Target, a glycosyltransferase from Vibrio: NNFVSIPNSQLNYQEIAFVGRLSQEKGADQFIEVARLCPTLQFSVYGDGPEKESLNQTAPSNVTFFGHQTDMEGVWENISVLIISSRYEGLPMAALEAMSRGIAVMSLRVGRLPDIIQTGKNGFIVEDIPSLAKCLHDWMSIGETQQSLIRQNARQTIIDDFSAQSVIPVLLQKYQIETDH

Starting design, a 74-residue minibinder: SSEEFKKEFENMGLPELLQHAGAAYYALNRPEFREEMEKHPKAAEYIKAFAELFPDFIEDLKKVLKRLEREESQ

Backbone model:
């Protein structure tokens, strides 16, 4: 099997998704507002939480709720854009997962995400909901070559921070471990 | 001490925190480094402090790191 994990832009109808708990802090309601501003785009919601019922009752028709998923591997393969609309973020595991797979991340300025995302290079940090909607429209228009570069940069950012070749020297130096080779 | 390492982690930016998480993962999961680290009390304290501060993060991170490890070996 020669498939690589880097997203293939030839999958034309890949999802724009929210992944997380349906709660005030994760901003599921703000994701729905982005969807209202982008009526010609389709949006997927993965997760469960206290806001599920109210959001489902008021969401526009271009939003589909998929509920909690116990196996996210297949879900990630379908996502082309991950929206982070959170009001608060601790350690941003959904963004890390997405970037490591070359999924484009578009996020409000929240938590530590600006430490690793440089807008226009490996993802997008924006300031408000209308800017998220604009970012999506801009993304749809920049062309496949530019999209691919940003996706590869997102993945490379994570590889640079996590690969064994990158972190083992840091480990040995930090722990004062000398290795004879 | 463990409390000194936890304070250090709380002041880190995300890229440095991710590098330390990766280093801890490889130390725990590669026997040659695990044996060497167990001979160094500060390394043991570091791993313990990180695991105590970020227990759910470590579990979620394992899936990402295992996938990246497989991809590097090809």
């Amino acid at each position: 099997n020669n498939f690589v994990s880097i997203p293939n832009s030839q999958l034309n109808y890949q999802e724009i998704a929210f992944v997380g708990r349906l709660s005030q802090e994760k901003g599921a309601d703000q994701f729905i507002e982005v969807a209202r501003l982008c009526p010609t785009l389709q949006f997927s919601v993965y997760g469960d939480g206290p806001e599920k019922e109210s959001l489902n009752q008021t969401a526009p028709s271009n939003v589909t709720f998929f509920g909690h998923q116990t196996d996210m591997e297949g879900v990630w393969e379908n996502i082309s854009v991950l929206i982070i609309s959170s009001r608060y973020e601790g350690l941003p595991m959904a963004a890390l997962e997405a970037m490591s797979r070359g999924i484009a991340v578009m996020s409000l300025r929240v938590g530590r995400l600006p430490d690793i995302i440089q807008t226009g290079k490996n993802g997008f940090i924006v300031e408000d909901i209308p800017s998220l909607a604009k970012c999506l429209h801009d993304w749809m228009s920049i062309g496949e070559t530019q999209q691919s570069l940003i996706r590869q940069n997102a993945r490379q950012t994570i590889i640079d921070d996590f690969s064994a070749q990158s972190v083992i020297p840091v480990l040995l130096q930090k722990y004062q471990i000398e290795t004879d080779h | 001490s463990s409390e000194e390492f936890k304070k250090e982690f709380e002041n880190m930016g995300l890229p440095e925190l991710l590098q330390h998480a990766g280093a801890a993962y490889y130390a725990l999961n590669r026997p040659e480094f695990r044996e060497e680290m167990e001979k160094h009390p500060k390394a043991a304290e570091y791993i313990k402090a990180f695991a105590e501060l970020f227990p759910d993060f470590i579990e979620d991170l394992k899936k990402v790191l295992k996938r990246l490890e497989r991809e590097e070996s090809q």

The site was largely helical, with a hydrophobic surface formed by target L91, M93, L96, F162, I168, L171 and Y175. Charged target residues, including E97, R101, R112, D115, R155 and K174, also took part. The binder met this surface mainly with helices 2 and 5, supported by helices 3 and 4.

Nothing here was measured; every structure and outcome is a prediction. All replacements were in the binder, and each candidate was built on and compared with the current lead, initially the starting design.

## Candidate 1: L68F + E72I

The L68F + E72I variant was predicted to engage the target less strongly than the starting design did, and was dropped. In binder helix 5, L68 had rested against target F162, and E72 had hydrogen-bonded to target S163. Isoleucine cannot make that side-chain bond, but neither new residue could be placed reliably, so the cause remained uncertain.

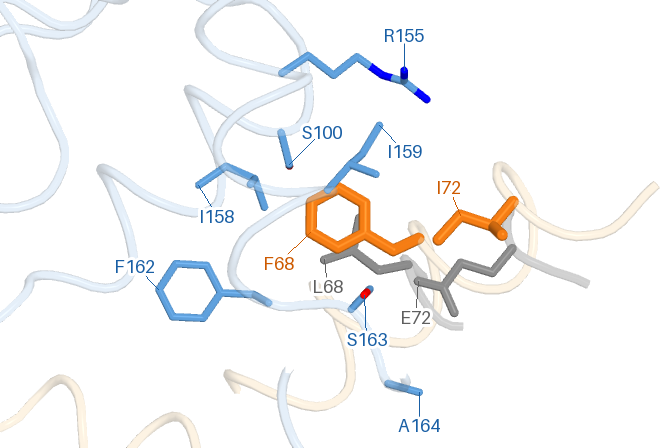
L68F + E72I near target R155, I159, F162 and S163, with old side chains in gray, new ones in orange and target residues in blue. The close-ups each come from a single predicted structure, whose polar contacts are dashed; some don't hold up in repeat predictions, and the text doesn't count them.

## Candidate 2: F57I

It seemed that F57I left predicted affinity higher, and this became the current lead. In helix 5, F57 had touched target L91, M93 and L96. The smaller isoleucine reached only L91, and binder F54 lost its own contact with that residue. The ring may have crowded the interface, though the contacts alone did not explain the gain.

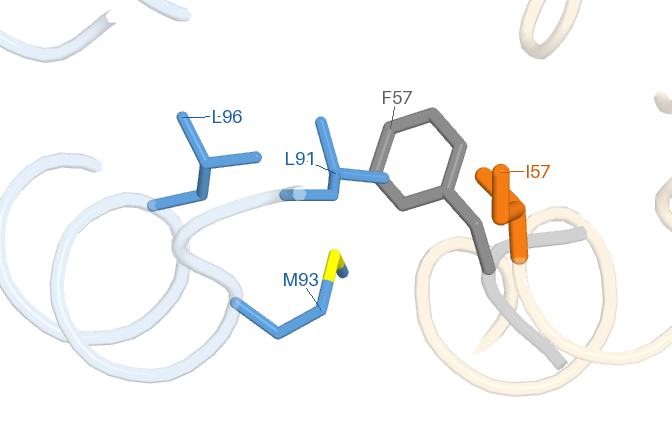
F57I with target L91, M93 and L96.

## Candidate 3: M37I

Applied to the current lead, M37I disfavored modelled binding and was set aside. M37, in helix 3, had lain against target I168 and L172, whereas isoleucine only grazed L172. A shorter, branched side chain probably lacked the reach to cover this hydrophobic patch.

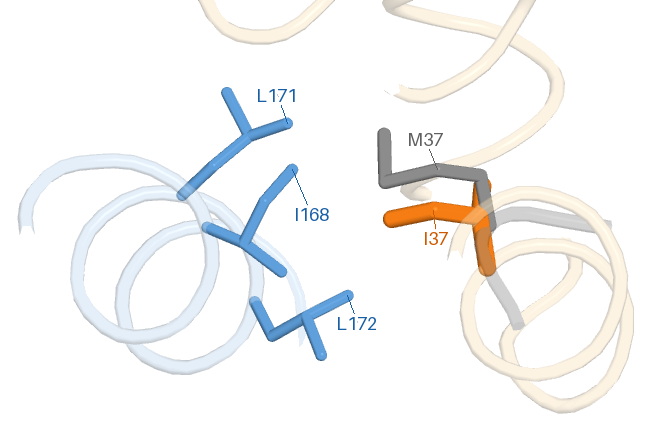
M37I with target I168, L171 and L172.

## Candidate 4: F33Y

Per the model, F33Y probably left recognition of the target intact, and the lead was unchanged. Either ring at this helix 3 position sat against target A164 and I168. The added hydroxyl appeared to be tolerated without finding a partner.

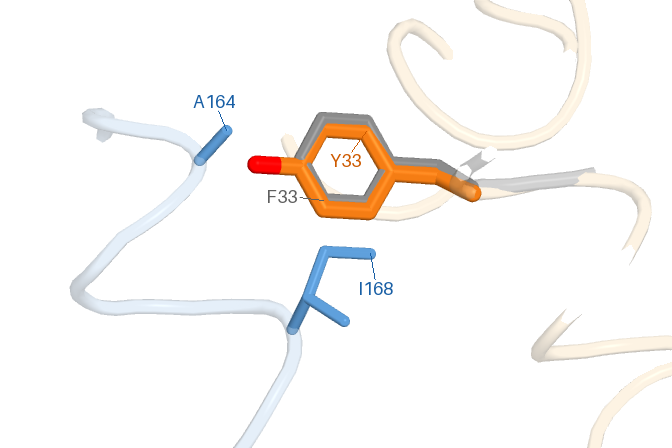
F33Y with target A164 and I168.

## Candidate 5: L17Y + F33Y

The L17Y + F33Y variant engaged the target more strongly in the prediction, and both replacements were carried forward. Y33 kept the contacts with target A164 and I168. In helix 2, L17 had brushed target L91 and R112, while Y17 held no lasting contact. Elsewhere, binder R67 gained a salt bridge to target E73, and binder V64 and L68 reached target L96 and S163, respectively. Binder L14 and P15 gave up contacts.

Since F33Y alone had been neutral, the gain presumably required L17Y, alone or in combination, perhaps through a shift in how the binder sat.

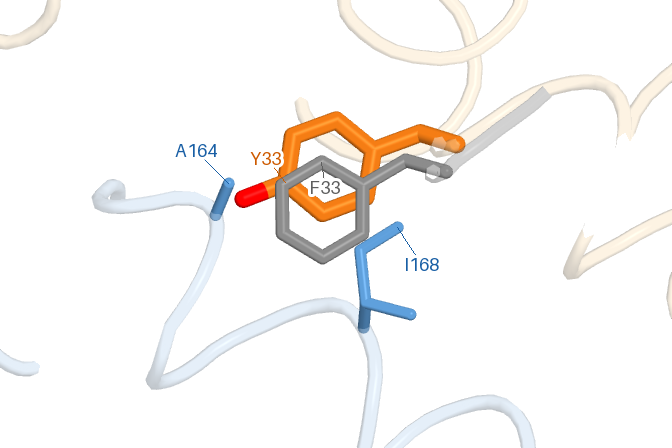
The F33Y replacement beside target A164 and I168.

## Candidate 6: L18F + E72Q

L18F + E72Q appeared to leave computed affinity far lower, and the pair was discarded. In helix 2, L18 had nestled against target L91 and F162, and phenylalanine also reached M93. Binder position 72 traded target N2 for I159. Meanwhile, binder L14 lost target D115, and binder H20 lost its hydrogen bond to target Y175. The ring may have displaced helix 2, but this pair could not establish that.

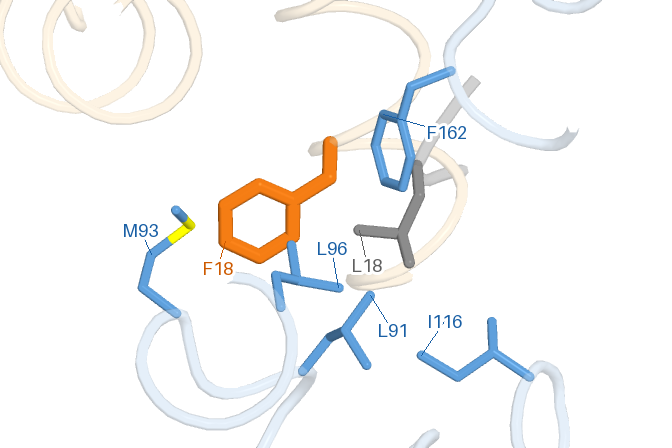
L18F among target L91, M93, L96, I116 and F162.

## Candidate 7: P41I + E71D

Introduced into the current lead, P41I + E71D strongly disfavored predicted binding and was not kept. Position 41, in helix 4, had no stable target contact with either residue. In helix 5, D71 preserved the salt bridge that E71 had made to target R155, while binder L68 lost target S163. The contacts did not account for so large a drop. The shorter acid or the loss of a proline near the start of a helix might have contributed.

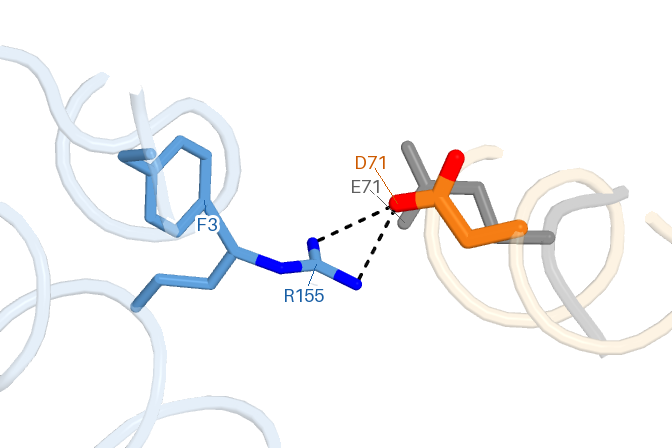
E71D with target F3 and R155.

## Candidate 8: L18F

According to the model, L18F probably impaired recognition severely, so the lead stood. The ring again added target M93 to L91 and F162. However, binder D60 lost M93, and binder L14 and A43 lost target D115 and Y175, respectively. This replacement alone thus sufficed for a large loss, plausibly because its bulk pushed other parts of the binder out of place.

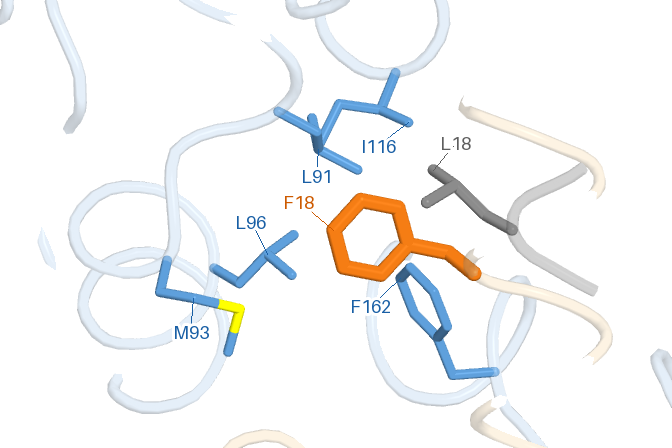
L18F beside target L91, M93, L96 and F162.

## Candidate 9: G22A + I47V

The G22A + I47V variant was computed to engage the target more strongly than the current lead did, and took its place. In helix 2, G22 had scarcely reached target V167, whereas alanine settled against both F162 and V167. In helix 4, valine loosened the contact that I47 had made with target L171. Alanine fills small gaps and favors helices, making it the likelier contributor, but neither replacement was tried alone.

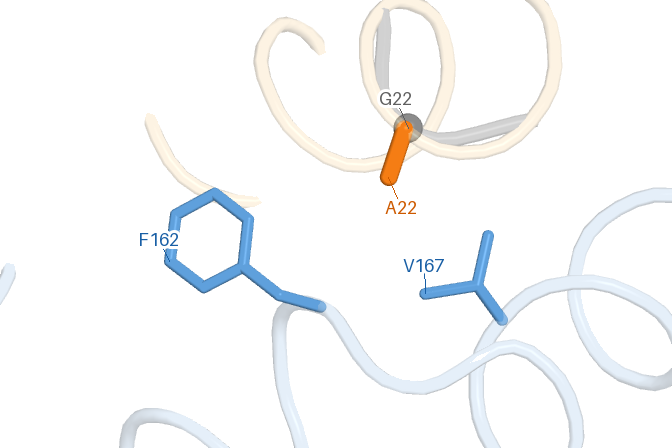
G22A with target F162 and V167.

## Candidate 10: L18K + Y26F

It seemed that L18K + Y26F left modelled affinity much lower, and neither was retained. K18 placed a charged side chain among hydrophobic target L91, M93 and F162. Further along helix 2, F26 kept target S163 and A164 and added V167 and I168, but lacked tyrosine's hydrogen bonds to the target backbone at F162 and A164. Either change could have been costly.

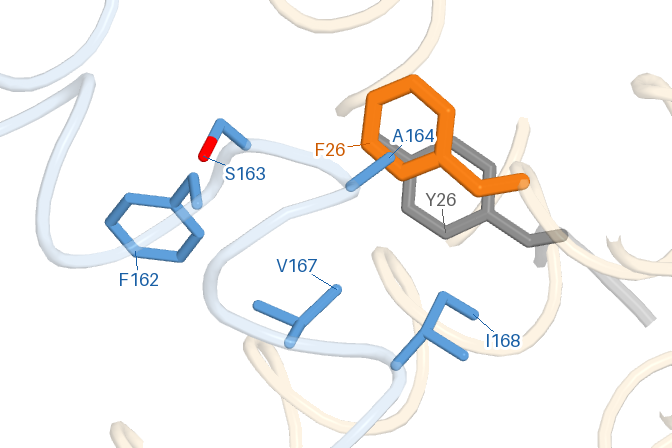
Y26F with target F162, S163, A164, V167 and I168.

## Candidate 11: D60P + E72D

Applied to the current lead, D60P + E72D heavily disfavored computed binding and was rejected. Position 60 still touched target M93, and D72 turned a faint contact with target Q165 into a hydrogen bond. Binder L14, however, lost target D115 and I116. Proline lacks a backbone amide hydrogen and may have distorted helix 5, though its effect was not isolated.

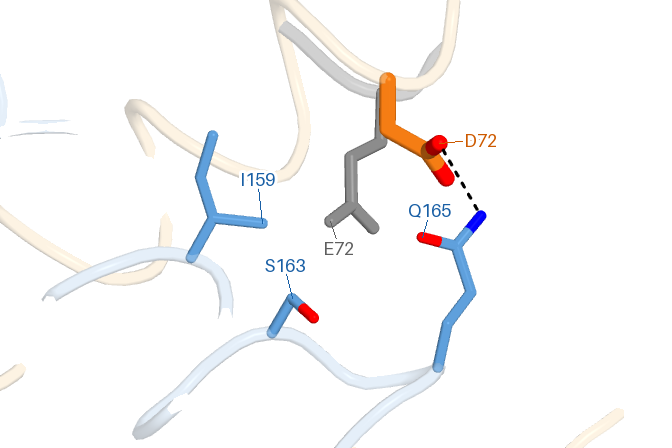
E72D with target I159, S163 and Q165.

## Candidate 12: L18F + D60K

Per the model, L18F + D60K probably impaired recognition, and the lead stayed. Position 18 still met target L91 and F162, and position 60 still met target M93, so the contacts offered no explanation. The direction matched the earlier L18F candidates, although the loss was smaller here, on a different lead and with the ring no longer reaching M93.

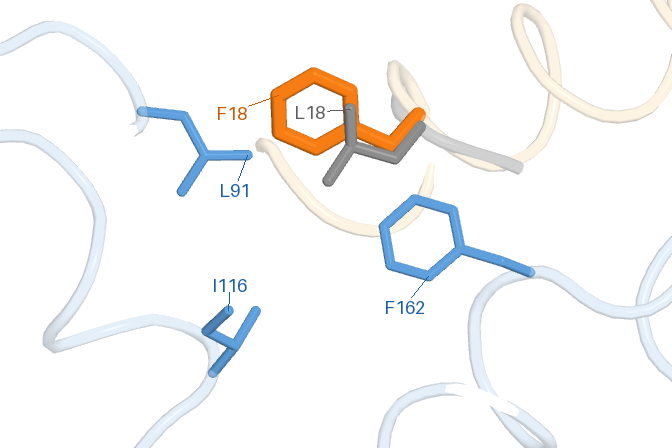
L18F with target L91, I116 and F162.

## Candidate 13: Q19V + K63N

The Q19V + K63N variant was predicted to engage the target about as strongly as the current lead did, and was not adopted. In helix 2, position 19 exchanged target V167 for V170 and L171. In helix 5, the shorter N63 nearly lost the contact K63 had made with target E97. Gains and losses may have cancelled, or both replacements may have mattered little.

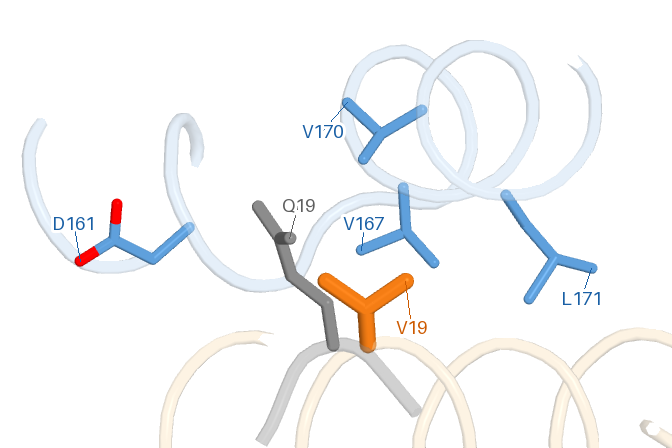
Q19V with target D161, V167, V170 and L171.

## Candidate 14: E4D + L18K

E4D + L18K appeared to leave predicted affinity far lower and was dropped. Neither acid at position 4, in helix 1, made a persistent target contact. K18 again lay among target L91, M93 and F162, and binder L14 lost target D115 and I116. With both L18K candidates faring so poorly, the cost of shielding a charge from water was the likeliest explanation.

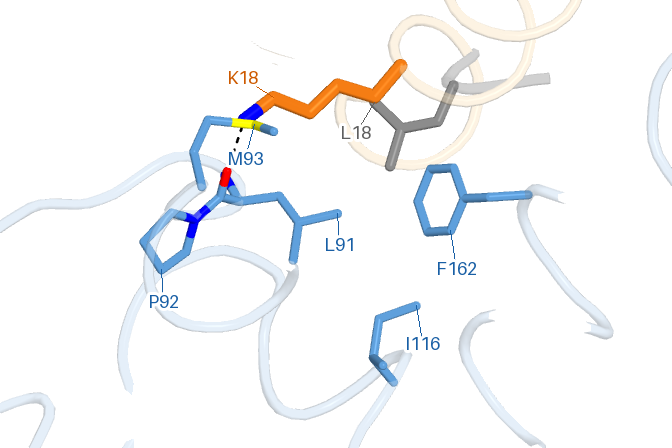
L18K among target L91, P92, M93, I116 and F162.

## Candidate 15: M37I + E72Q

Added to the current lead, M37I + E72Q disfavored modelled binding and was set aside. I37 kept target I168 this time but lost L172, again failing to span both as methionine had. Q72 only skimmed target S163 and Q165, much as E72 had skimmed Q165. The outcome resembled that of M37I alone.

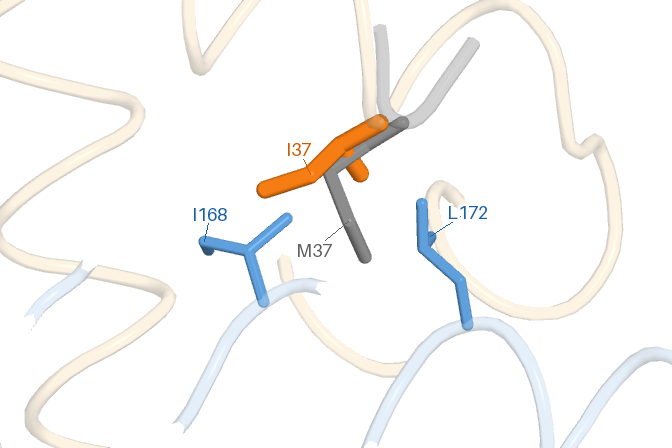
M37I with target I168 and L172.

## Candidate 16: E36F + E72Q

In the model, E36F + E72Q probably impaired recognition greatly, and the lead was retained. Position 36, in helix 3, touched target L172 before and after, while position 72 shifted its marginal contact from target Q165 to I159 and S163. Binder H20 lost target L171 and its hydrogen bond to target Y175. The new ring may have disturbed this region, but the two replacements were not separated.

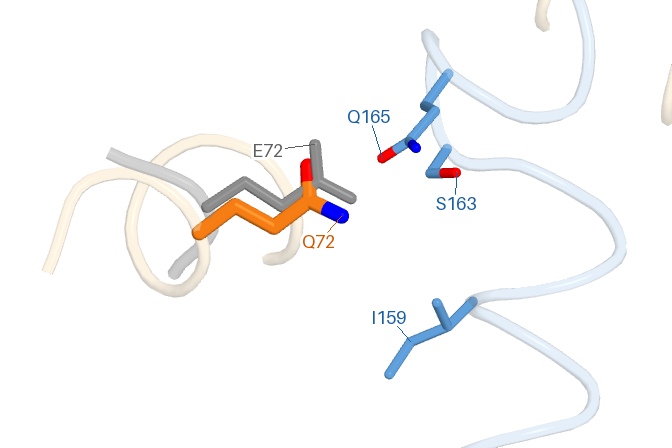
E72Q with target I159, S163 and Q165.

## Candidate 17: Q19Y + E71H

The Q19Y + E71H variant engaged the target far less strongly in the prediction and was discarded. Y19 kept target V167 and added V170 and L171. H71 made a hydrogen bond to target R155 in place of the glutamate's salt bridge, and binder M37 lost target I168. The missing charge pair, the bulk of tyrosine or both could have been responsible.

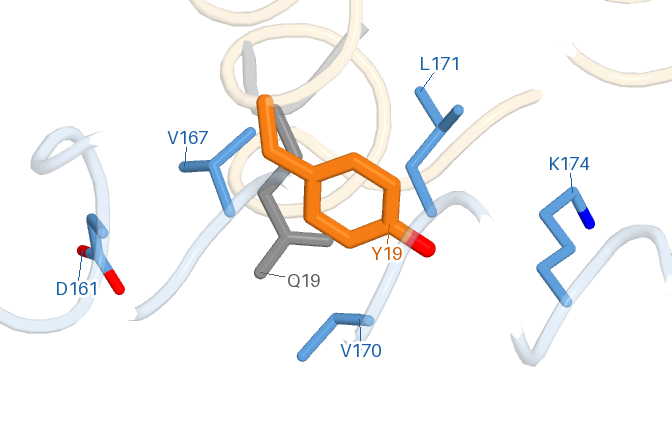
Q19Y with target V167, V170, L171 and K174.

## The final design

The best design overall was candidate 9, carrying L17Y + G22A + F33Y + I47V + F57I. It was predicted to bind far better than the start, and its interface was modelled with confidence.

Final sequence: SSEEFKKEFENMGLPEYLQHAAAAYYALNRPEYREEMEKHPKAAEYVKAFAELFPDIIEDLKKVLKRLEREESQ

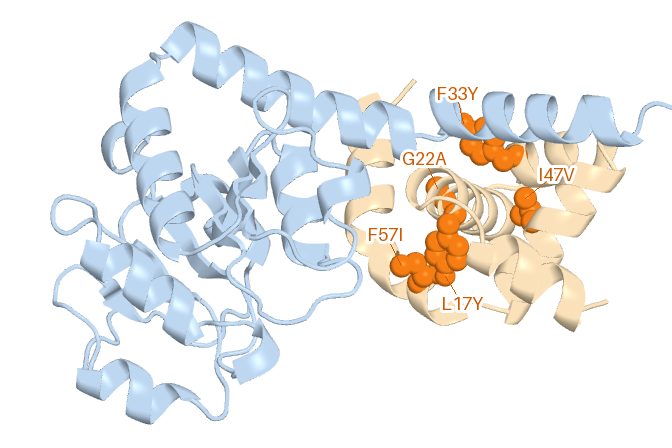
The final complex, with the target in pale blue, the binder in pale orange and side chains that differ from the start as orange spheres.

## What this target wants

The predictions favored modestly sized hydrophobic side chains against target L91, F162 and V167. In the binder, that meant leucine at 18, isoleucine at 57 and alanine at 22, the last tested only alongside valine at 47. Flexible methionine at 37 suited target I168 and L172. Either phenylalanine or tyrosine served at 33, and tyrosines at 17 and 33 were favored together. Binder L14, L61, V64, L65 and L68 supplied further nonpolar contact.

The favored design also kept several polar links: binder Y26 to the target backbone, binder H20 to target Y175, and salt bridges from binder E16, R67 and E71 to target K174, E73 and R155, respectively. Their individual worth was not isolated.

The predictions argued most directly against phenylalanine at 18 and isoleucine at 37. Paired replacements also cautioned against lysine at 18, proline within helix 5, phenylalanine at 36 or 68, and altering Y26 or E71. A side chain that touched more of the target often came with no better predicted binding, so each replacement is best judged by what the whole interface retains.